Student: Which surface of the Methyloversatilis phage tail fibre protein does this nanobody cover? Here are the sequences.

Target: MLSRADKLHAERCERSVQRHMDTVAQSWSYDDMRAACTYADEPAVPQFQAEGAALRAWRSLCWAACYQMLNQTIAAGTPRPSVEEVIAALPPVPSRPEVS

Starting binder: EVQLVESGGGLVQPGGSLRLSCAASGRTSSIEAMAWFRQAPGQEREFVAGIFVLSGSTLYADSVRGRFTNSRDNSKNTLYLQMNSLRAEDTAVYYCAAVAPDESGGSSDGSNIVYWGQGTLVTVSS

Tutor: A mostly helical face running from target A54 to T73, plus a proline-rich loop at P91, P92 and P94. The face is largely nonpolar, with polar residues such as R56, R59 and S60 along it. The binder meets it with all three CDRs and framework residues including F37, F47 and W116. Numbering is sequential along each chain, with no antibody scheme. The structures and binding effects are all model predictions, and experiments could show something different.

Student: The starting binder is our incumbent, the best design so far. One mutant combines S57T and L59T in CDR2. Binder S57 has no lasting contact, while binder L59 rests on target P92 and P94. What happens?

Tutor: Predicted affinity is essentially unchanged, so the incumbent stays. T57 meets target P94 and S95, but T59 only grazes target P92 and V93, and binder Q43 loses a backbone hydrogen bond to target Q72. Gains and losses may cancel.

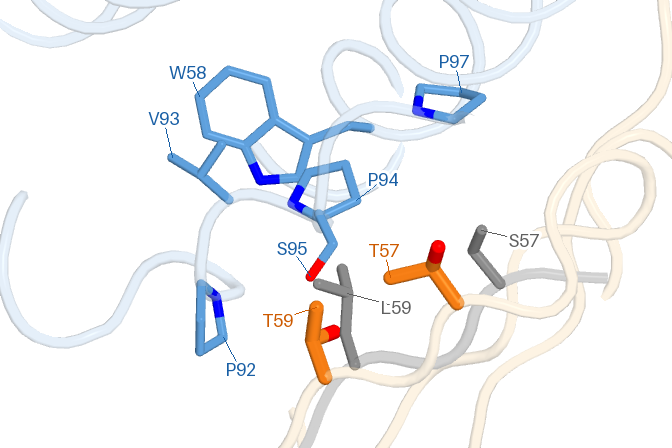
S57T and L59T near target P92 to S95, with old side chains gray, new ones orange and target residues blue. Throughout, dashed lines are the polar contacts of just the one model drawn; the description keeps to bonds found in a majority of the models.

Student: What about D109S in CDR3, where the aspartate just brushes target R59?

Tutor: Predicted affinity decreases, and the mutant has no reliable placement on the target. Losing a negative charge near an arginine could matter, though so faint a contact is thin evidence.

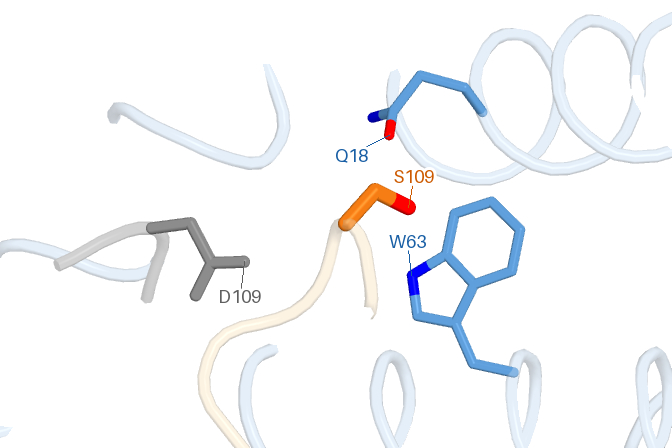
D109S with target Q18 and W63, the mutant overlaid on the incumbent's pose.

Student: And L54K in CDR2? That leucine lies against target A50.

Tutor: Predicted affinity increases, making this the incumbent. The lysine has no consistent partner here, and binder F52 loses touch with target A54, so the contacts don't explain the gain.

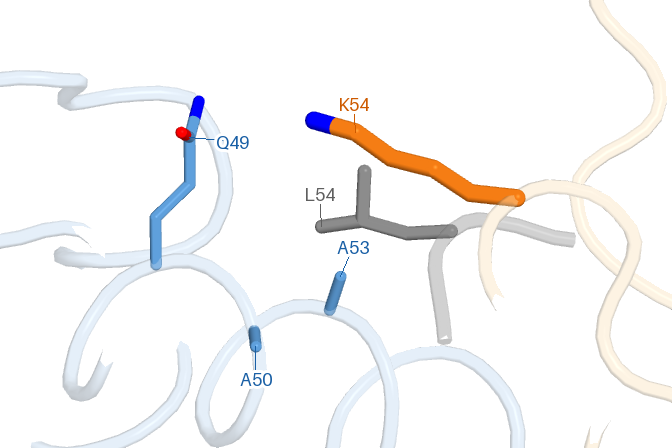
L54K beside target Q49, A50 and A53.

Student: Suppose we pair K54F with D109E. Binder K54 has no settled contact, and D109 skims target R59.

Tutor: The pair decreases predicted affinity. F54 finds no regular partner either, and E109 still only skims target R59. With so little changing at the interface, neither substitution can be singled out.

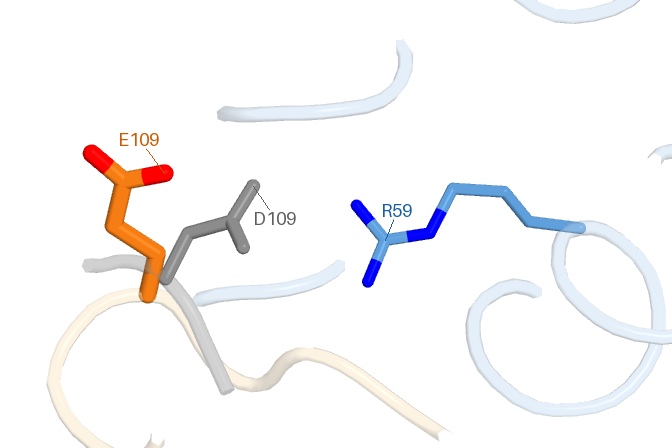
D109E with target R59.

Student: How about V99Y with S111G, both in CDR3? Binder V99 sits against target S60 and L61, and S111 lightly touches target R59.

Tutor: There is a large decrease in predicted affinity, with no dependable pose. Tyrosine may be too bulky against the helix, and glycine may loosen the loop, but their effects can't be separated.

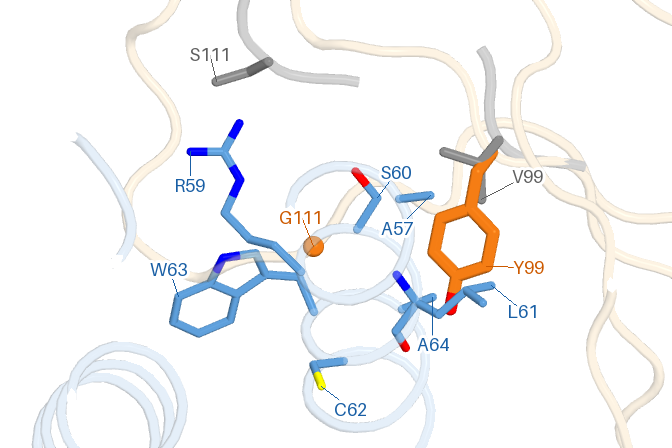
V99Y and S111G near target R59, S60 and L61, the mutant overlaid on the incumbent's pose.

Student: Then E32M with V99L? Binder E32, in CDR1, forms a salt bridge with target R56, and V99 again contacts target S60 and L61.

Tutor: Predicted affinity decreases sharply, and the binder's position is uncertain. Methionine cannot form a salt bridge, and leucine needs more room than valine. Either or both could be responsible.

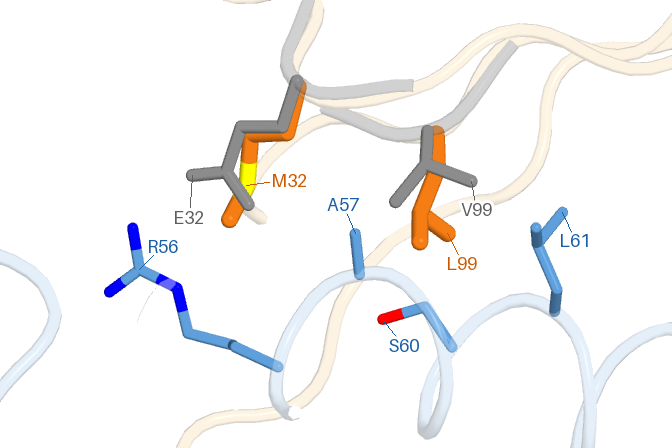
E32M and V99L near target R56, A57, S60 and L61, the mutant overlaid on the incumbent's pose.

Student: Another mutant has F52V and N112D. Binder F52 touches target A57, W58 and P94, while N112, in CDR3, hydrogen-bonds to target S60.

Tutor: Together they greatly decrease predicted affinity. V52 touches target A54 and A57 but misses W58 and P94, whereas D112 keeps the hydrogen bond and rests against target S60. The lost aromatic ring, which links the helix to the proline loop, is the likelier cause, though this pair can't establish that.

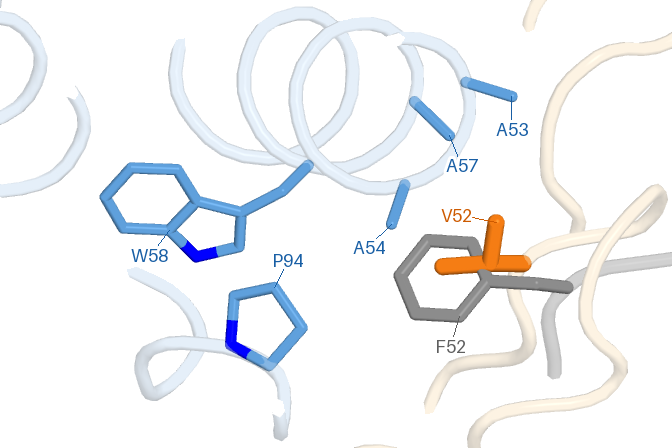
F52V among target A54, A57, W58 and P94.

Student: What of E32D with V114A? Binder E32 pairs with target R56, and V114, in CDR3, lies on target S60 and A64.

Tutor: Predicted affinity increases, and both substitutions join K54 in the incumbent. D32 keeps the salt bridge with a shorter side chain, and A114 touches target A64 but no longer S60. Smaller residues might let the binder settle more comfortably on the helix, but neither earns the credit alone.

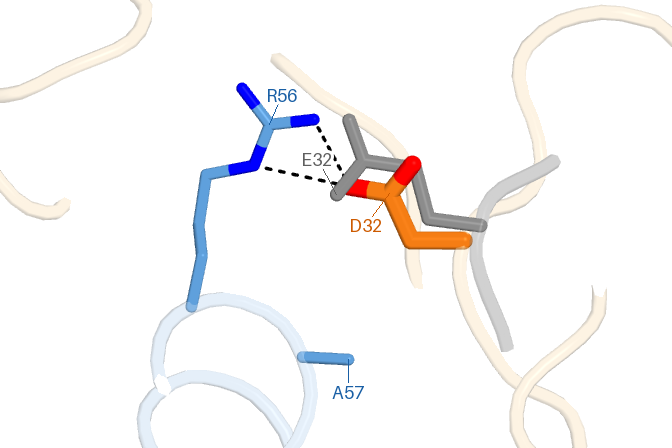
E32D beside target R56 and A57.

Student: How does D109S fare in this background? The aspartate now grazes target R34 and R59.

Tutor: It decreases predicted affinity. S109 lies against target W63, and binder E44 comes near target E85, a like charge. That repulsion, or the loss of an acid near the arginines, may outweigh the new contact.

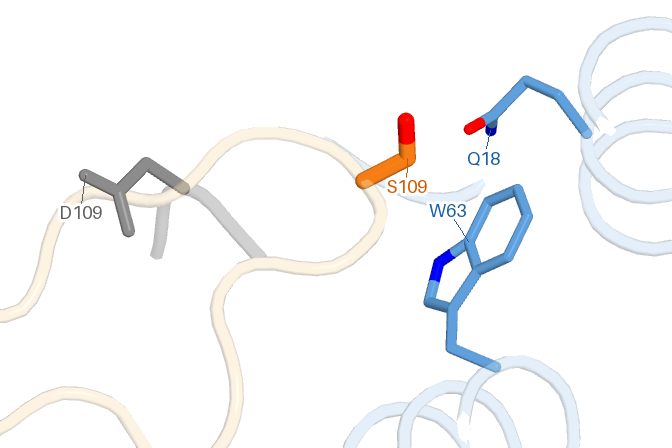
D109S with target Q18 and W63, the incumbent overlaid on the mutant's pose.

Student: And D109E alone, replacing that same lightly engaged aspartate?

Tutor: The decrease in predicted affinity is large. E109 has no stable contact. Binder E44 gains target T73, but binder A114 leaves target A64 and binder W116 leaves target Q68. Charge alone seems insufficient, and aspartate's shorter length may help hold CDR3 in shape.

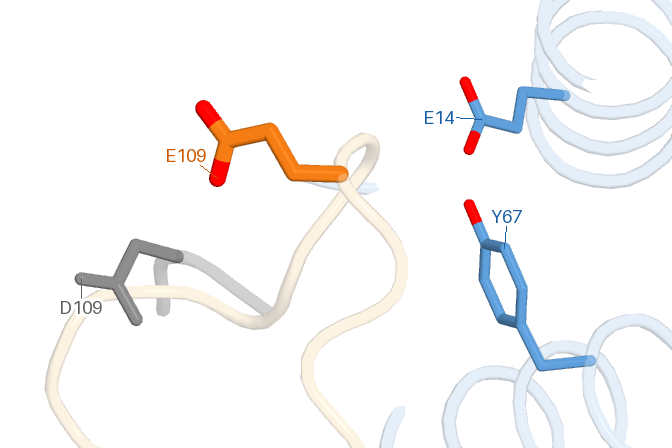
D109E with target E14 and Y67, the incumbent overlaid on the mutant's pose.

Student: What does D32Q do? Binder D32 is the salt-bridge partner of target R56.

Tutor: Predicted affinity decreases steeply, and no trustworthy pose emerges. Glutamine can hydrogen-bond but is neutral, so the charge pairing probably matters. The mutant containing E32M fits that reading too.

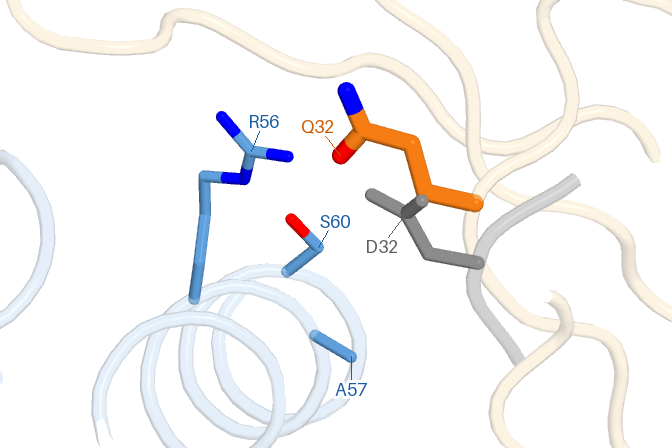
D32Q near target R56, A57 and S60.

Student: Next door is A33M. The alanine makes only light contact with target A57 and L61.

Tutor: Predicted affinity decreases by a wide margin. M33 does press against both, and binder E44 gains target P81, but binder F52 loses target W58 and binder A114 loses target A64. The longer side chain probably acts as a wedge, gaining local contact while dislodging other parts of the interface.

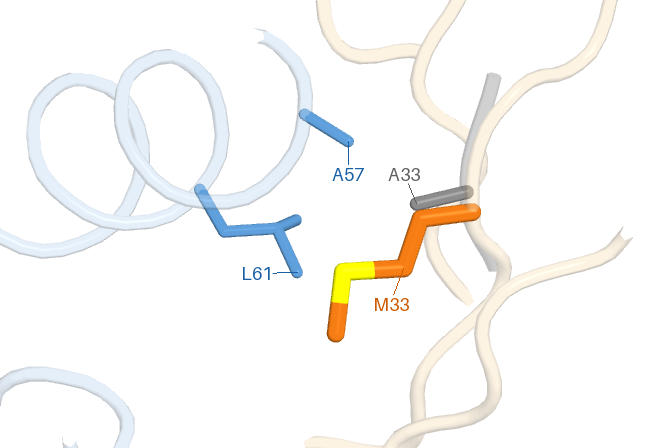
A33M against target A57 and L61.

Student: Consider N112V. The asparagine rests on target S60 and hydrogen-bonds to it.

Tutor: This one decreases predicted affinity. V112 contacts target W63 instead. Its side chain cannot hydrogen-bond, and the nonpolar contact apparently doesn't compensate.

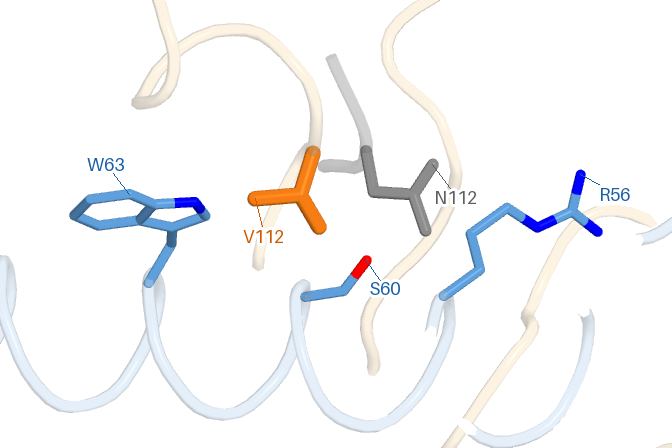
N112V with target R56, S60 and W63.

Student: What if N112A replaces that same partner of target S60?

Tutor: Predicted affinity decreases here too, with A112 only just reaching target S60. Since alanine is small, the missing hydrogen bond explains these two mutants better than crowding does.

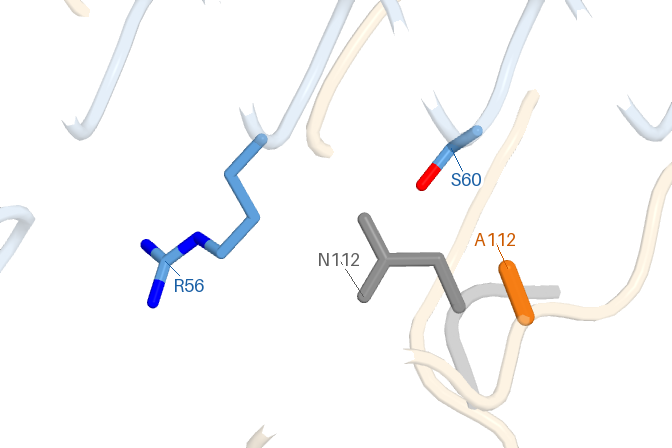
N112A near target R56 and S60.

Student: And N112D by itself, again starting from the asparagine bonded to target S60?

Tutor: Predicted affinity increases, and D112 enters the incumbent. It keeps the hydrogen bond and close contact with target S60 and adds a backbone hydrogen bond there. A carboxylate is a good acceptor, and may also suit this arginine-rich stretch. That points further toward F52V as the problem in the earlier pair, although the background differs.

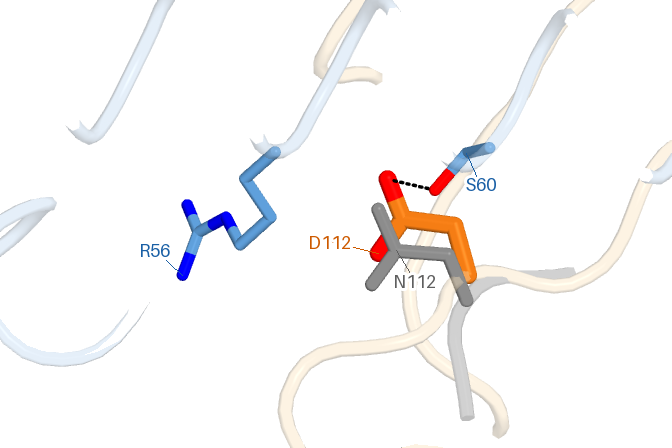
N112D near target R56 and S60.

Student: What about E103D, at a CDR3 position with no persistent target contact?

Tutor: Predicted affinity holds about level, and the incumbent stands. D103 makes no persistent contact either, so shortening this acid plausibly changes little.

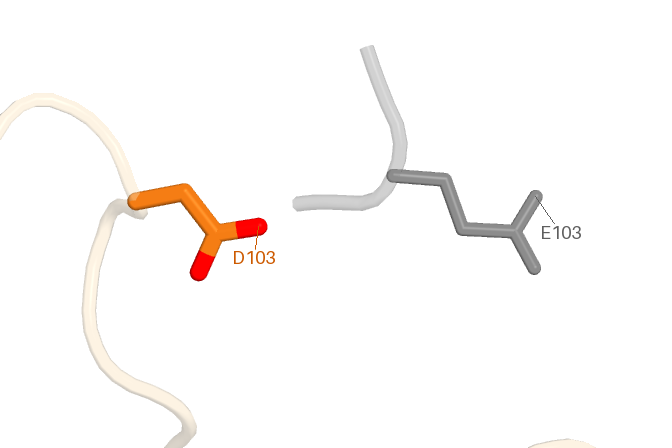
E103D with no target residue close enough to draw, the incumbent overlaid on the mutant's pose.

Student: With D112 present, how does D109S do? Binder D109 still brushes target R59.

Tutor: Once more, predicted affinity decreases. S109 has no enduring partner, and binder E44 again approaches target E85. The repeated result suggests that D109 contributes more than its contacts show, perhaps through loop shape and longer-range attraction.

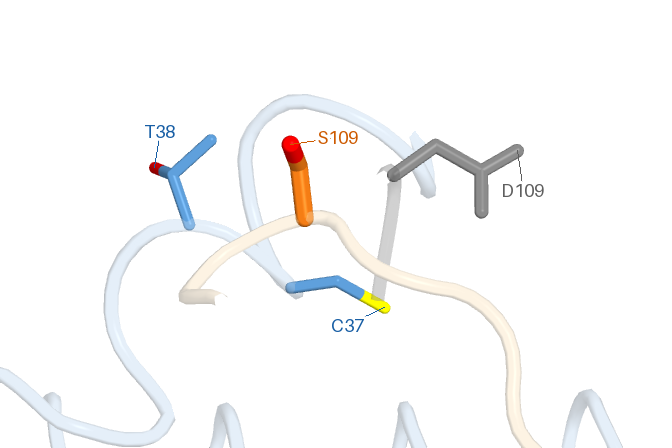
D109S with target C37 and T38, the incumbent overlaid on the mutant's pose.

Student: And D109S combined with S111Y? Binder D109 grazes target R59, and S111 grazes target R59 and S60.

Tutor: Predicted affinity decreases markedly. Both new residues only skim target R59, and binder A33 loses its contact with target L61. The drop exceeds that for D109S alone, so tyrosine seems to add a cost in this pairing, perhaps by displacing the loop.

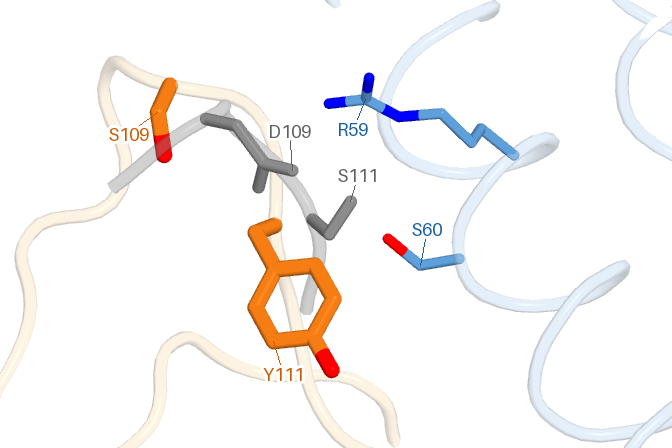
D109S and S111Y near target R59 and S60.

Student: Which design comes out best overall?

Tutor: The one carrying E32D, L54K, N112D and V114A, with a large increase in predicted affinity over the start and a confidently modelled interface. In that complex, binder K54 forms a salt bridge with target D41, which may explain its benefit, though it also lies near the like-charged target R56.

Final binder: EVQLVESGGGLVQPGGSLRLSCAASGRTSSIDAMAWFRQAPGQEREFVAGIFVKSGSTLYADSVRGRFTNSRDNSKNTLYLQMNSLRAEDTAVYYCAAVAPDESGGSSDGSDIAYWGQGTLVTVSS

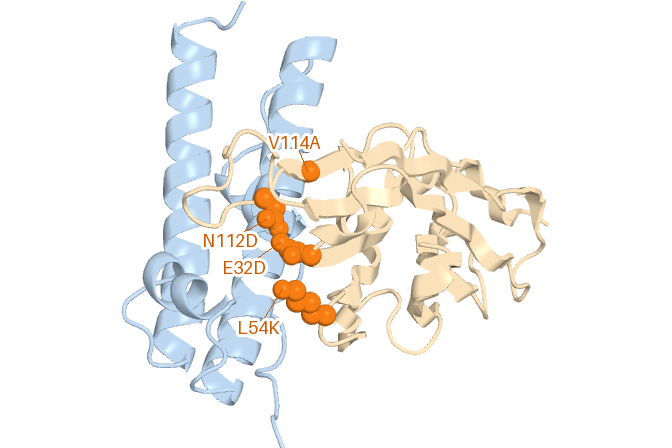
The whole final complex, with the target pale blue, the binder pale orange and the side chains that differ from the start as orange spheres.

Student: So what does this target want from a binder?

Tutor: The predictions favor short acids along the arginine-bearing helix: binder D32 pairing with target R56, D112 hydrogen-bonding to target S60, and D109 near target R59, although its role is less clear. At binder position 54 they prefer lysine to leucine.

Against the helix they favor compact nonpolar residues, with binder A33 and V99 at target L61 and binder A114 at target A64, though the evidence for 99 and 114 comes only from paired substitutions. Binder F52 spans target A57, W58 and P94, a job that appears to need a large ring. The framework aromatics, never varied here, complete the patch: binder F37 on target A65, F47 on target P91 and P92, and W116 on target A64 and Q68.

The predictions argue against neutralizing binder position 32, putting serine or glutamate at 109, or giving up the hydrogen bond at 112. They also disfavor added bulk at 33, and possibly at 99 and 111, since a new local contact can come at the expense of the wider fit.